# Reviewing a minibinder against an Aeromonas DUF1090 protein

The starting design was an 87-residue, three-helix minibinder lying along a long helix of its target, a DUF1090 domain-containing protein from Aeromonas. Structures and outcomes alike were computed, and none was confirmed by experiment.

Target: MWKSVGTGLLLLASQAHASQPVGCDARLQAVNDQLVFAKAHNNSGEIAGLESAARNIKTYCTDEGLLEEQQQRVSQRQREVTERQRDLQEATAGGKPEKIAKRQAKLEASQTQLLEAQRELEALKRLVGK

Starting design: SDDDNAYIKRAFRRMLESMFRPAGGKGIAEVIALLRSLIKFYRFLQYLVDEYGDSDPALASLLRYMARQLADVIQRLVDQYLDDDDD

In silico complex, binder last:
Amino acid sequence: MWKSVGTGLLLLASQAHASQPVGCDARLQAVNDQLVFAKAHNNSGEIAGLESAARNIKTYCTDEGLLEEQQQRVSQRQREVTERQRDLQEATAGGKPEKIAKRQAKLEASQTQLLEAQRELEALKRLVGK
Amino acid sequence: SDDDNAYIKRAFRRMLESMFRPAGGKGIAEVIALLRSLIKFYRFLQYLVDEYGDSDPALASLLRYMARQLADVIQRLVDQYLDDDDD
């Protein structure tokens, strides 16, 4: 496992040349990628829905609006971490080792989700501040 | 280039799939161990984002994409294997 990870990091370091889209551009790119798949499978209902979504993004998405949404997502992740902390505290009082390990892992995962949401918020703040 | 980014993104997603795919037959302790390893990898990626953020913003942006994909896999493992109602 970690050998493959190390090889992947070296390849990325040697080949990374282009910036990644952020905000509304990233959202539109994701829809366009799904459109390629839907068209390849001739899924006419999905195509129509994705084309409508792409048009709505082009017309109505703003990076400032995404920033506000991301602030709410960070708040949600903070509440989830608090809930997992309470869950772990309750399990620790109960004393079963396997339950404690499970609750600890869920807490660590929720902390990861909070950090990821905070990083996306940071990226959006930089985009909007330009 | 965009072609180089696309190849890197696909290679990374294939690597994540190879780590996630075998989870179907694992016990809860093994899933927890995998999850903690992935969380350590996520933290390492964020360390690299900070290291390259000023000197190579394009690389840092790609590393952030990778970290986002890893966070998604971490959440999927929790949802699929740890989100049961046994208390």

The binder's second and third helices covered the target from Ala101 to Glu120, with binder Tyr42 against target Thr112, Leu115 and Glu116. Its acidic tail met target Lys102 and Arg103, while its first helix touched the target's N-terminal segment. Each step changed the template, meaning the best design so far. Substitutions always refer to the binder.

## Step 1: R36H+I39R+S61N

Binder Arg36 formed a salt bridge with target Glu108, Ile39 packed against the same glutamate, and Ser61 hydrogen-bonded to target Gln20. The prediction for R36H+I39R+S61N was flat binding, so the template stayed.

His36 hydrogen-bonded to Glu108 and Arg39 took over the salt bridge, probably an even trade. Asn61 behaved like the serine.

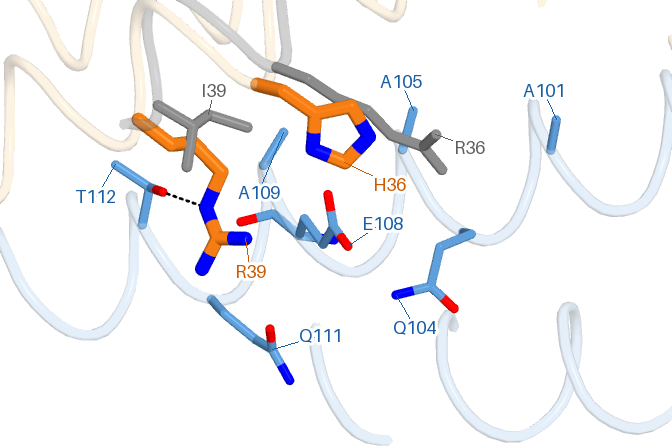
I39R and R36H near target Glu108 and Thr112, with old side chains gray, new ones orange and target residues blue. Here and below, any dashes link polar atoms that lie close in one sampled model; only those that persist from model to model count as bonds in the text.

## Step 2: D2V+I39R+D72N

Binder Asp2 grazed target Ala18, Ile39 rested on target Glu108, and Asp72 had no lasting partner. If tested, D2V+I39R+D72N was expected to come out level with the template, which was kept.

The pose shifted. Arg39 hydrogen-bonded to target Gln111, but binder Arg36 lost its salt bridge, perhaps cancelling any gain. Val2 and Asn72 made no steady contact.

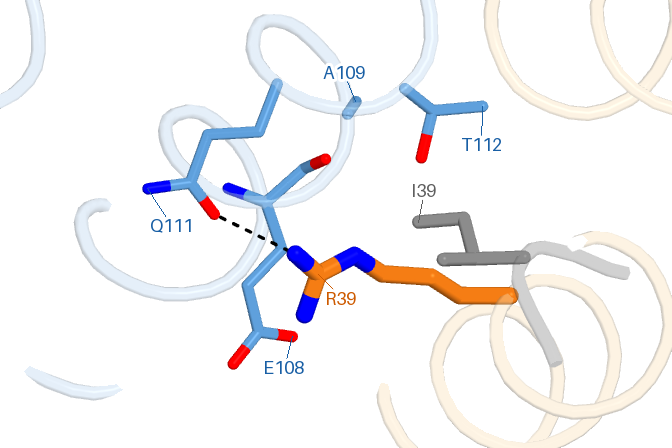
I39R beside target Glu108 and Gln111.

## Step 3: F41Y+L62P+A71S

Binder Phe41 had no steady contact, Leu62 brushed target Gln20, and Ala71 met target Gln113 and Glu116. In the model, F41Y+L62P+A71S looked like a worse binder and was dropped.

Ser71 kept the alanine's contacts, while Tyr41 and Pro62 found no partner. Binder Arg64 lost its salt bridge to target Glu120, but that had also happened in both level steps. Proline may have strained the third helix, though the contacts did not settle the cause.

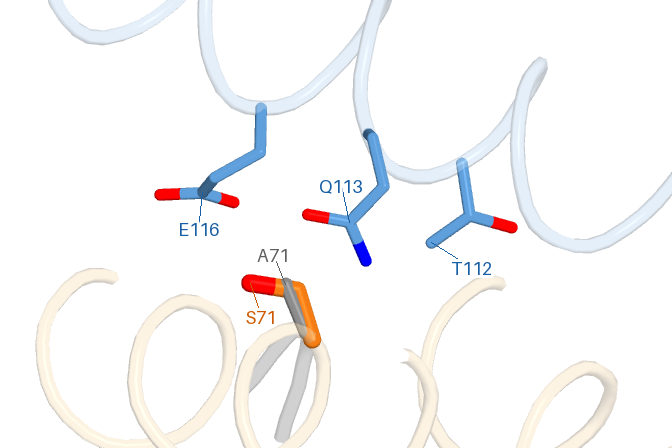
A71S beside target Gln113 and Glu116.

## Step 4: R36Q+Q46I+R68K

Binder Arg36 paired with target Glu108, Gln46 contacted target Glu116 and Arg119, and Arg68 paired with target Glu120. For R36Q+Q46I+R68K, predicted binding persisted about unchanged, and the template stood.

In a shifted pose, Lys68 preserved the arginine's contacts. Gln36 gave up the salt bridge and Ile46 the hydrogen bond to Glu116, suggesting that neither was essential.

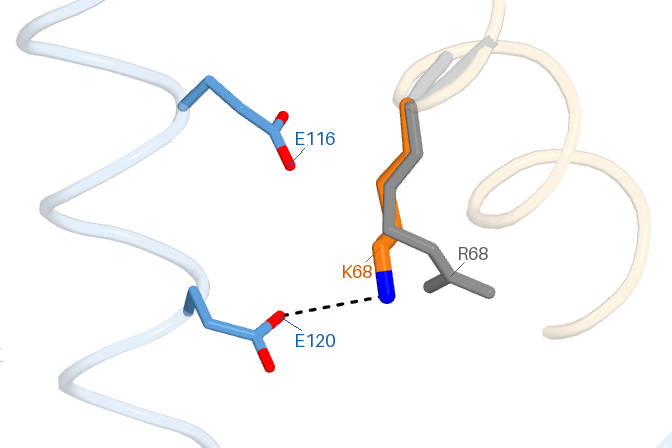
R68K near target Glu116 and Glu120, with the old binder laid onto the new pose.

## Step 5: Y42F+D50E+L82R

Binder Tyr42 packed on the target helix and hydrogen-bonded to its Glu116. Asp50 paired with target Arg119, and Leu82 contacted target Lys102 and Lys106. The computed call for Y42F+D50E+L82R was binding sharply down, and it was discarded.

No reliable pose emerged, so contacts could not be compared. Removing the tyrosine hydroxyl and placing arginine beside lysines were both plausible causes.

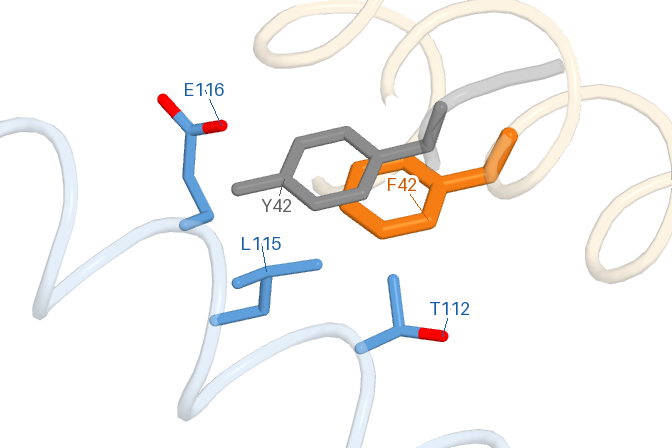
Y42F with target Thr112, Leu115 and Glu116.

## Step 6: N5R+I8A+I28E

Binder Asn5 grazed target Ala18 and Gln20, Ile8 packed on target Leu12, and Ile28 brushed target Lys102. N5R+I8A+I28E was predicted to finish level with the template and was not adopted.

The binder shifted, leaving Arg5 and Ala8 without partners. Glu28 formed a salt bridge with Lys102, which may have offset the lost packing.

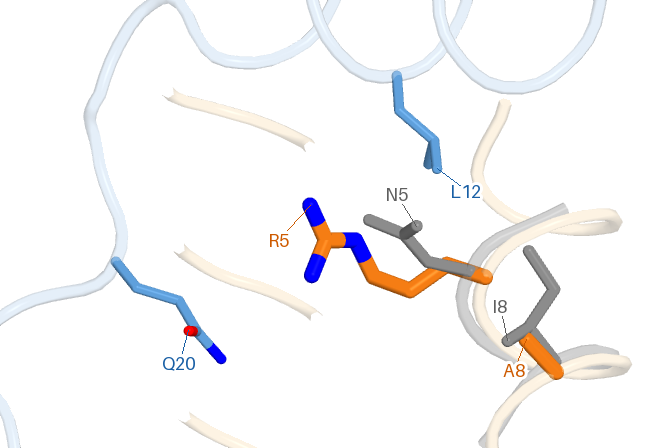
N5R and I8A near target Leu12 and Gln20, with the old binder laid onto the new pose.

## Step 7: I8F+Q46R+A71P

Binder Ile8 lay on target Leu12, Gln46 met target Glu116 and Arg119, and Ala71 met target Gln113 and Glu116. As modelled, I8F+Q46R+A71P looked neither better nor worse, leaving the template in place.

Arg46 paired with Glu116 but sat near the like-charged Arg119, probably a mixed benefit. Pro71 kept the alanine's contacts and added target Thr112. The pose moved, leaving Phe8 unpartnered and bringing the first helix onto target Val36.

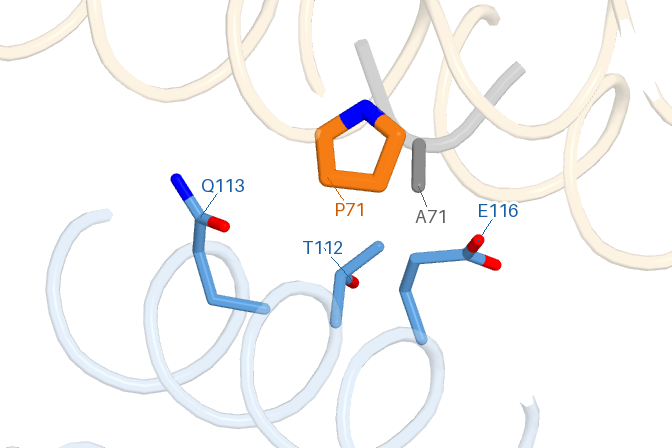
A71P against target Thr112, Gln113 and Glu116.

## Step 8: D4L+Y42R+D86S

Binder Asp4 brushed target Gln15, Tyr42 bore on target Thr112, Leu115 and Glu116, and Asp86 paired with target Lys102. For D4L+Y42R+D86S, predicted binding deteriorated greatly, and the variant was rejected.

Arg42 paired with Glu116 but lost Leu115 and approached target Arg119, and the pose shifted. Leu4 and Ser86 had no steady contacts. A flexible cation was probably a poor replacement for the ring, although the lost tail charge could have contributed.

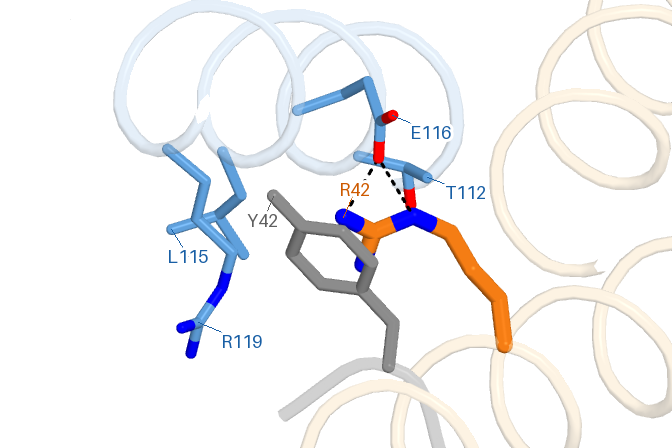
Y42R among target Thr112, Leu115, Glu116 and Arg119.

## Step 9: F41H+Q46R+S61A

Binder Phe41 had no regular partner, Gln46 touched target Glu116 and Arg119, and Ser61 hydrogen-bonded to target Gln20. The modelled call for F41H+Q46R+S61A was flat, and the template remained.

Arg46 again met both an opposite and a like charge. His41 reached target Trp2 and Val5, and Ala61 packed on target Ser19 and Gln20. These N-terminal contacts apparently added little.

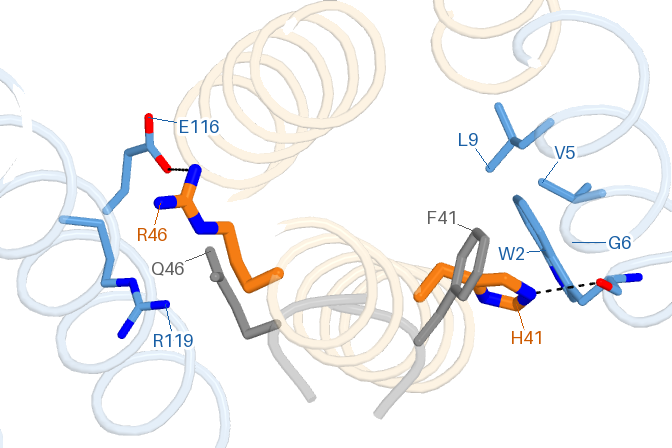
Q46R and F41H with target Glu116, Arg119, Trp2 and Val5.

## Step 10: F41L+A58L+D83E

Binder Phe41 lacked steady contact, Ala58 skimmed target His17 and Ala18, and Asp83 skimmed target Lys106. In a test, F41L+A58L+D83E was expected to match the template, so nothing was carried forward.

Leu41 stayed unengaged, and Leu58 and Glu83 made only glancing contact, which probably explained the indifference.

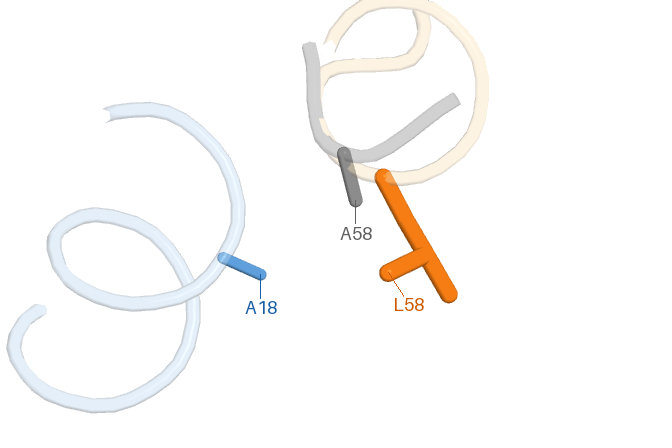
A58L near target Ala18, with the old binder laid onto the new pose.

## Step 11: A71Y+I74V+Q75Y

Binder Ala71 hydrogen-bonded through backbone to target Gln113, Ile74 packed on target Ala109, and Gln75 lay against Gln113. A71Y+I74V+Q75Y looked like a far worse binder in the prediction and was set aside.

All three still touched the target, but the pose moved and the backbone hydrogen bond disappeared. The tyrosines may have been too bulky where the helices approached closely.

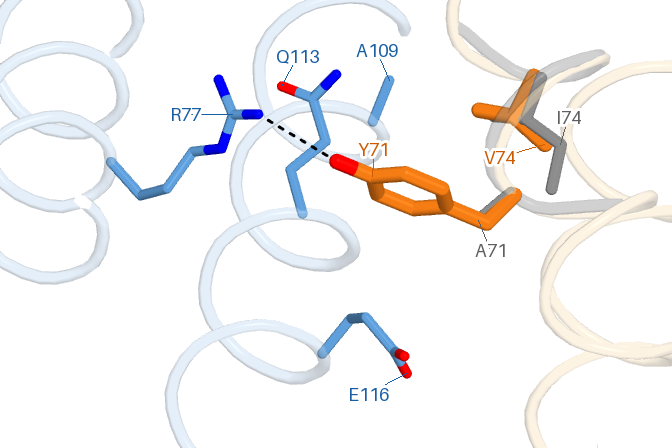
A71Y and I74V near target Ala109, Gln113 and Glu116, with the old binder laid onto the new pose.

## Step 12: N5R+I8T+Y42W

Binder Asn5 skimmed target Ala18 and Gln20, Ile8 touched target Leu12, and Tyr42 met target Thr112, Leu115 and Glu116. For N5R+I8T+Y42W, computed binding held roughly steady, and the template was retained.

Despite a shift, Trp42 kept the tyrosine's packing partners and a hydrogen bond to Glu116. Arg5 took over Leu12 as Thr8 let go. Unlike phenylalanine or arginine, tryptophan combines an aromatic ring with a hydrogen-bond donor, which may be what position 42 needed.

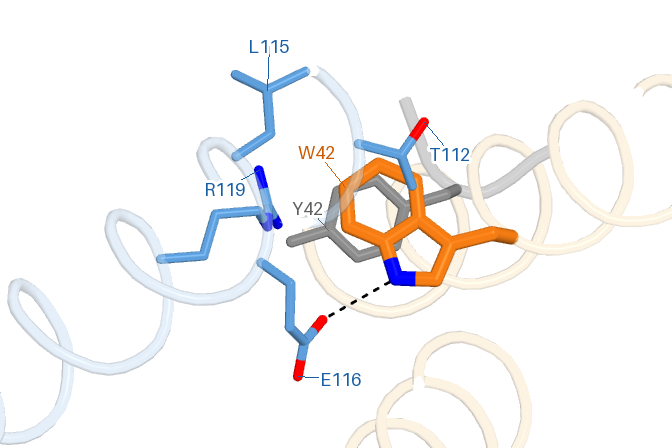
Y42W against target Thr112, Leu115 and Glu116.

## Step 13: M15I+L34F+Q75A

Binder Met15 packed on target Val5, Leu34 had no steady partner, and Gln75 rested on target Gln113. The forecast for M15I+L34F+Q75A was flat binding, so the template continued.

Ile15 and Phe34 made no lasting contact, and Ala75 only grazed Gln113. The packing lost at positions 15 and 75 seemed dispensable.

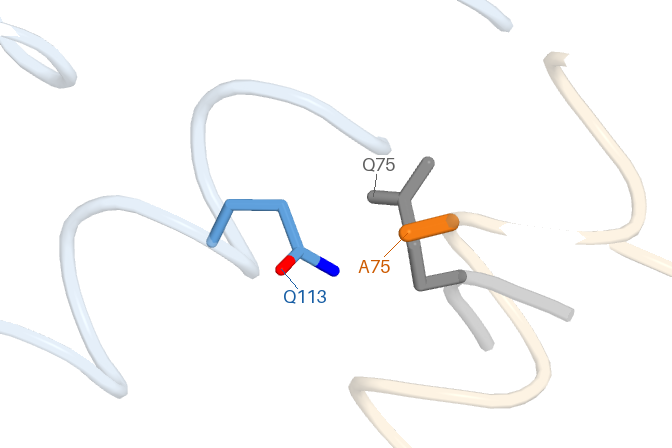
Q75A beside target Gln113.

## Step 14: R36Q+L48V+R64A

Binder Arg36 paired with target Glu108, Leu48 lacked a partner, and Arg64 contacted target Arg119 and Glu120. R36Q+L48V+R64A was predicted to come out even with the template and was not taken up.

The pose shifted, Val48 stayed unengaged, and both arginines' salt bridges vanished. Such pairs may contribute little when water competes for the charges.

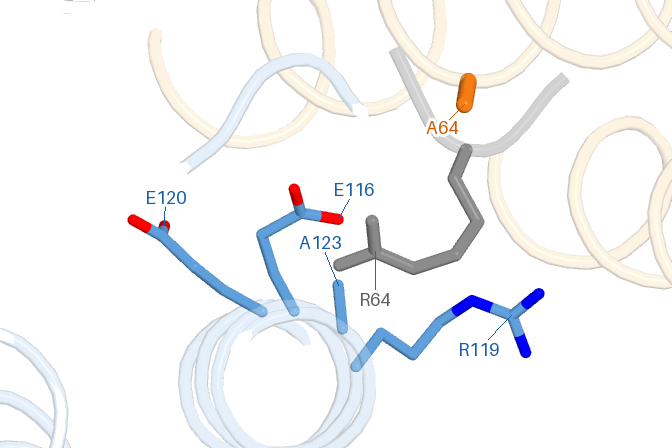
R64A near target Arg119 and Glu120.

## Step 15: F41Y+F44Y+D87N

Binder Phe41 and Phe44 had no steady contacts, while Asp87 paired with target Arg103. The modelled F41Y+F44Y+D87N variant looked neither stronger nor weaker, and the template held.

Tyr41 reached target Trp2 and Gly6, Tyr44 brushed target Leu10, and Asn87 lost the salt bridge. This tolerance made F41Y a less likely cause of the decline in step 3.

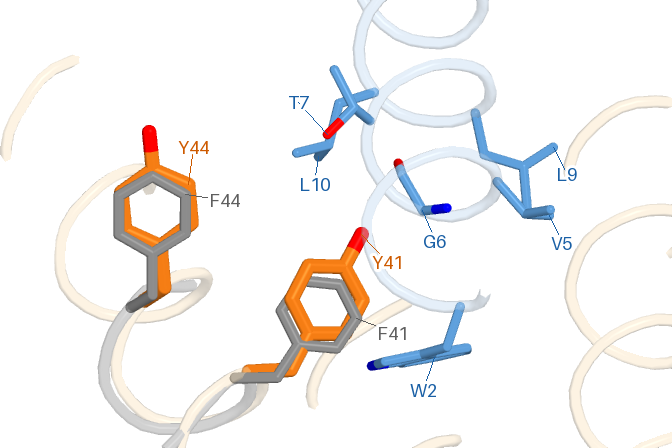
F41Y and F44Y near target Trp2, Gly6 and Leu10.

## Step 16: D2V+A6E+D83P

Binder Asp2 grazed target Ala18, Ala6 had no partner, and Asp83 grazed target Lys106. For D2V+A6E+D83P, predicted binding improved, and this variant became the template.

The first helix engaged another target surface, with Val2 on target Asp33 and Val36, and Glu6 on target Asp33, Gln34 and Phe37. Binder Asp3 also reached Phe37, and binder Arg10 paired with target Glu46. In the tail, Pro83 made a backbone hydrogen bond to target Lys102, and binder Asp84 paired with target Arg84. The wider interface probably helped, but no single substitution could be credited, and D2V had appeared without benefit in step 2.

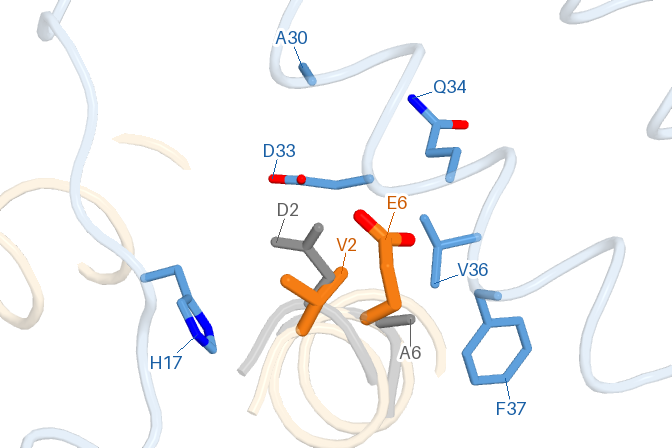
A6E and D2V near target Asp33, Gln34, Val36 and Phe37, with the old binder laid onto the new pose.

## Step 17: Y52I+D56N+L82K

Binder Tyr52 packed on target Leu10, Asp56 brushed target Ala13, and Leu82 lay against target Lys102 and Lys106. The computed call for Y52I+D56N+L82K was binding down, so the step 16 template stayed.

Ile52 and Asn56 lost contact, and Lys82 only skimmed Lys106. Nearby binder Val78, Pro83 and Asp84 also lost interactions, suggesting that leucine had helped seat the tail.

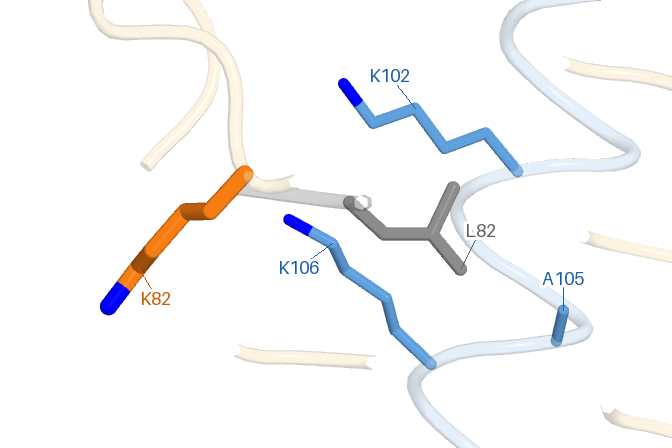
L82K near target Lys102 and Lys106.

## Step 18: E6V+I32F+L82E

Binder Glu6 lay on target Asp33, Gln34 and Phe37, Ile32 on target Ala101, Lys102 and Ala105, and Leu82 on target Lys102 and Lys106. If tested, E6V+I32F+L82E was expected to fall far behind the template, and it was dropped.

The pose shifted, Val6 lost contact, and binder Val2 and Asp3 lost packing. Phe32 and Glu82 kept their neighbors, but Glu82 formed no salt bridge and lost the backbone hydrogen bond. Loosening of the first helix was a likely cause, possibly compounded by another charged replacement for Leu82.

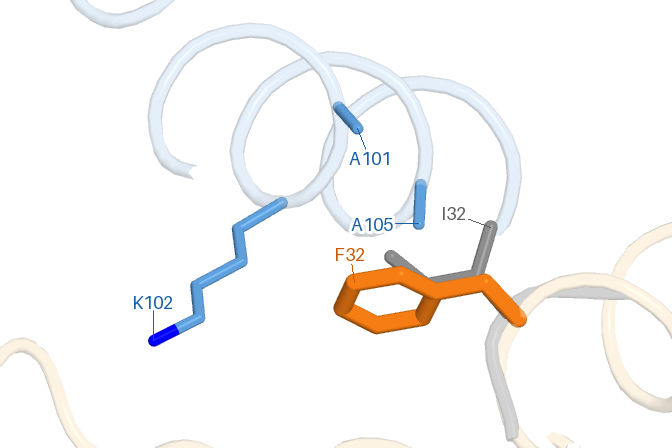
I32F against target Ala101, Lys102 and Ala105, with the old binder laid onto the new pose.

## Step 19: D3L+I28E+Y81F

Binder Asp3 touched target Phe37, Ile28 touched target Glu98 and Lys102, and Tyr81 had no steady partner. D3L+I28E+Y81F looked like a better binder in the model and became the template.

Leu3 covered target Val36 as well as Phe37, a hydrophobic patch that probably suited it better than aspartate. Glu28 paired with Lys102, as it had without net gain in step 6, and Phe81 stayed unengaged. Their separate contributions remained unknown.

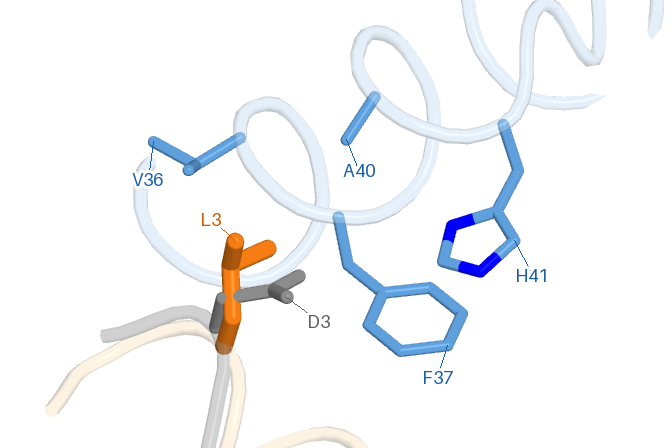
D3L against target Val36 and Phe37.

## The resulting design

The best design carried D2V+D3L+A6E+I28E+Y81F+D83P. It was predicted to bind better than the start, with a confidently modelled interface.

Final design: SVLDNEYIKRAFRRMLESMFRPAGGKGEAEVIALLRSLIKFYRFLQYLVDEYGDSDPALASLLRYMARQLADVIQRLVDQFLPDDDD

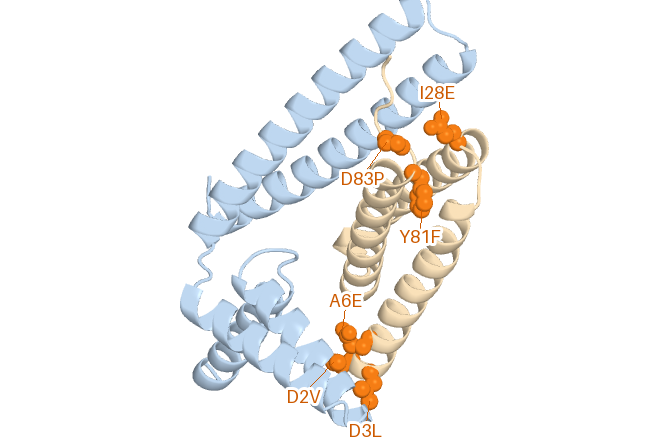
The final complex, with the target pale blue, the binder pale orange and side chains that differ from the start as orange spheres.

## What the predictions favored

Because substitutions came in groups, these preferences were inferences. Along the long target helix, the predictions favored an aromatic hydrogen-bond donor at binder position 42, tyrosine or tryptophan, facing target Thr112, Leu115 and Glu116. Compact residues suited binder position 71 beside target Gln113. Binder Ile32, Leu35, Ile39, Ile74 and Val78 supplied aliphatic packing from target Lys102 to Ala109.

At the helix's basic end, they favored keeping binder Leu82 against target Lys102 and Lys106, with acidic side chains nearby at binder position 28 and in the tail. On the second surface, they favored hydrophobic residues at binder positions 2 and 3 over target Val36 and Phe37, supported by binder Glu6 and Arg10.

They disfavored variants with a charge at binder position 82, phenylalanine or arginine at 42, tyrosines at 71 and 75 together, proline at 62, or valine in place of Glu6. Rearranging salt bridges to target Glu108 and Glu120, or adding contacts with the target's N-terminal segment, brought no predicted gain.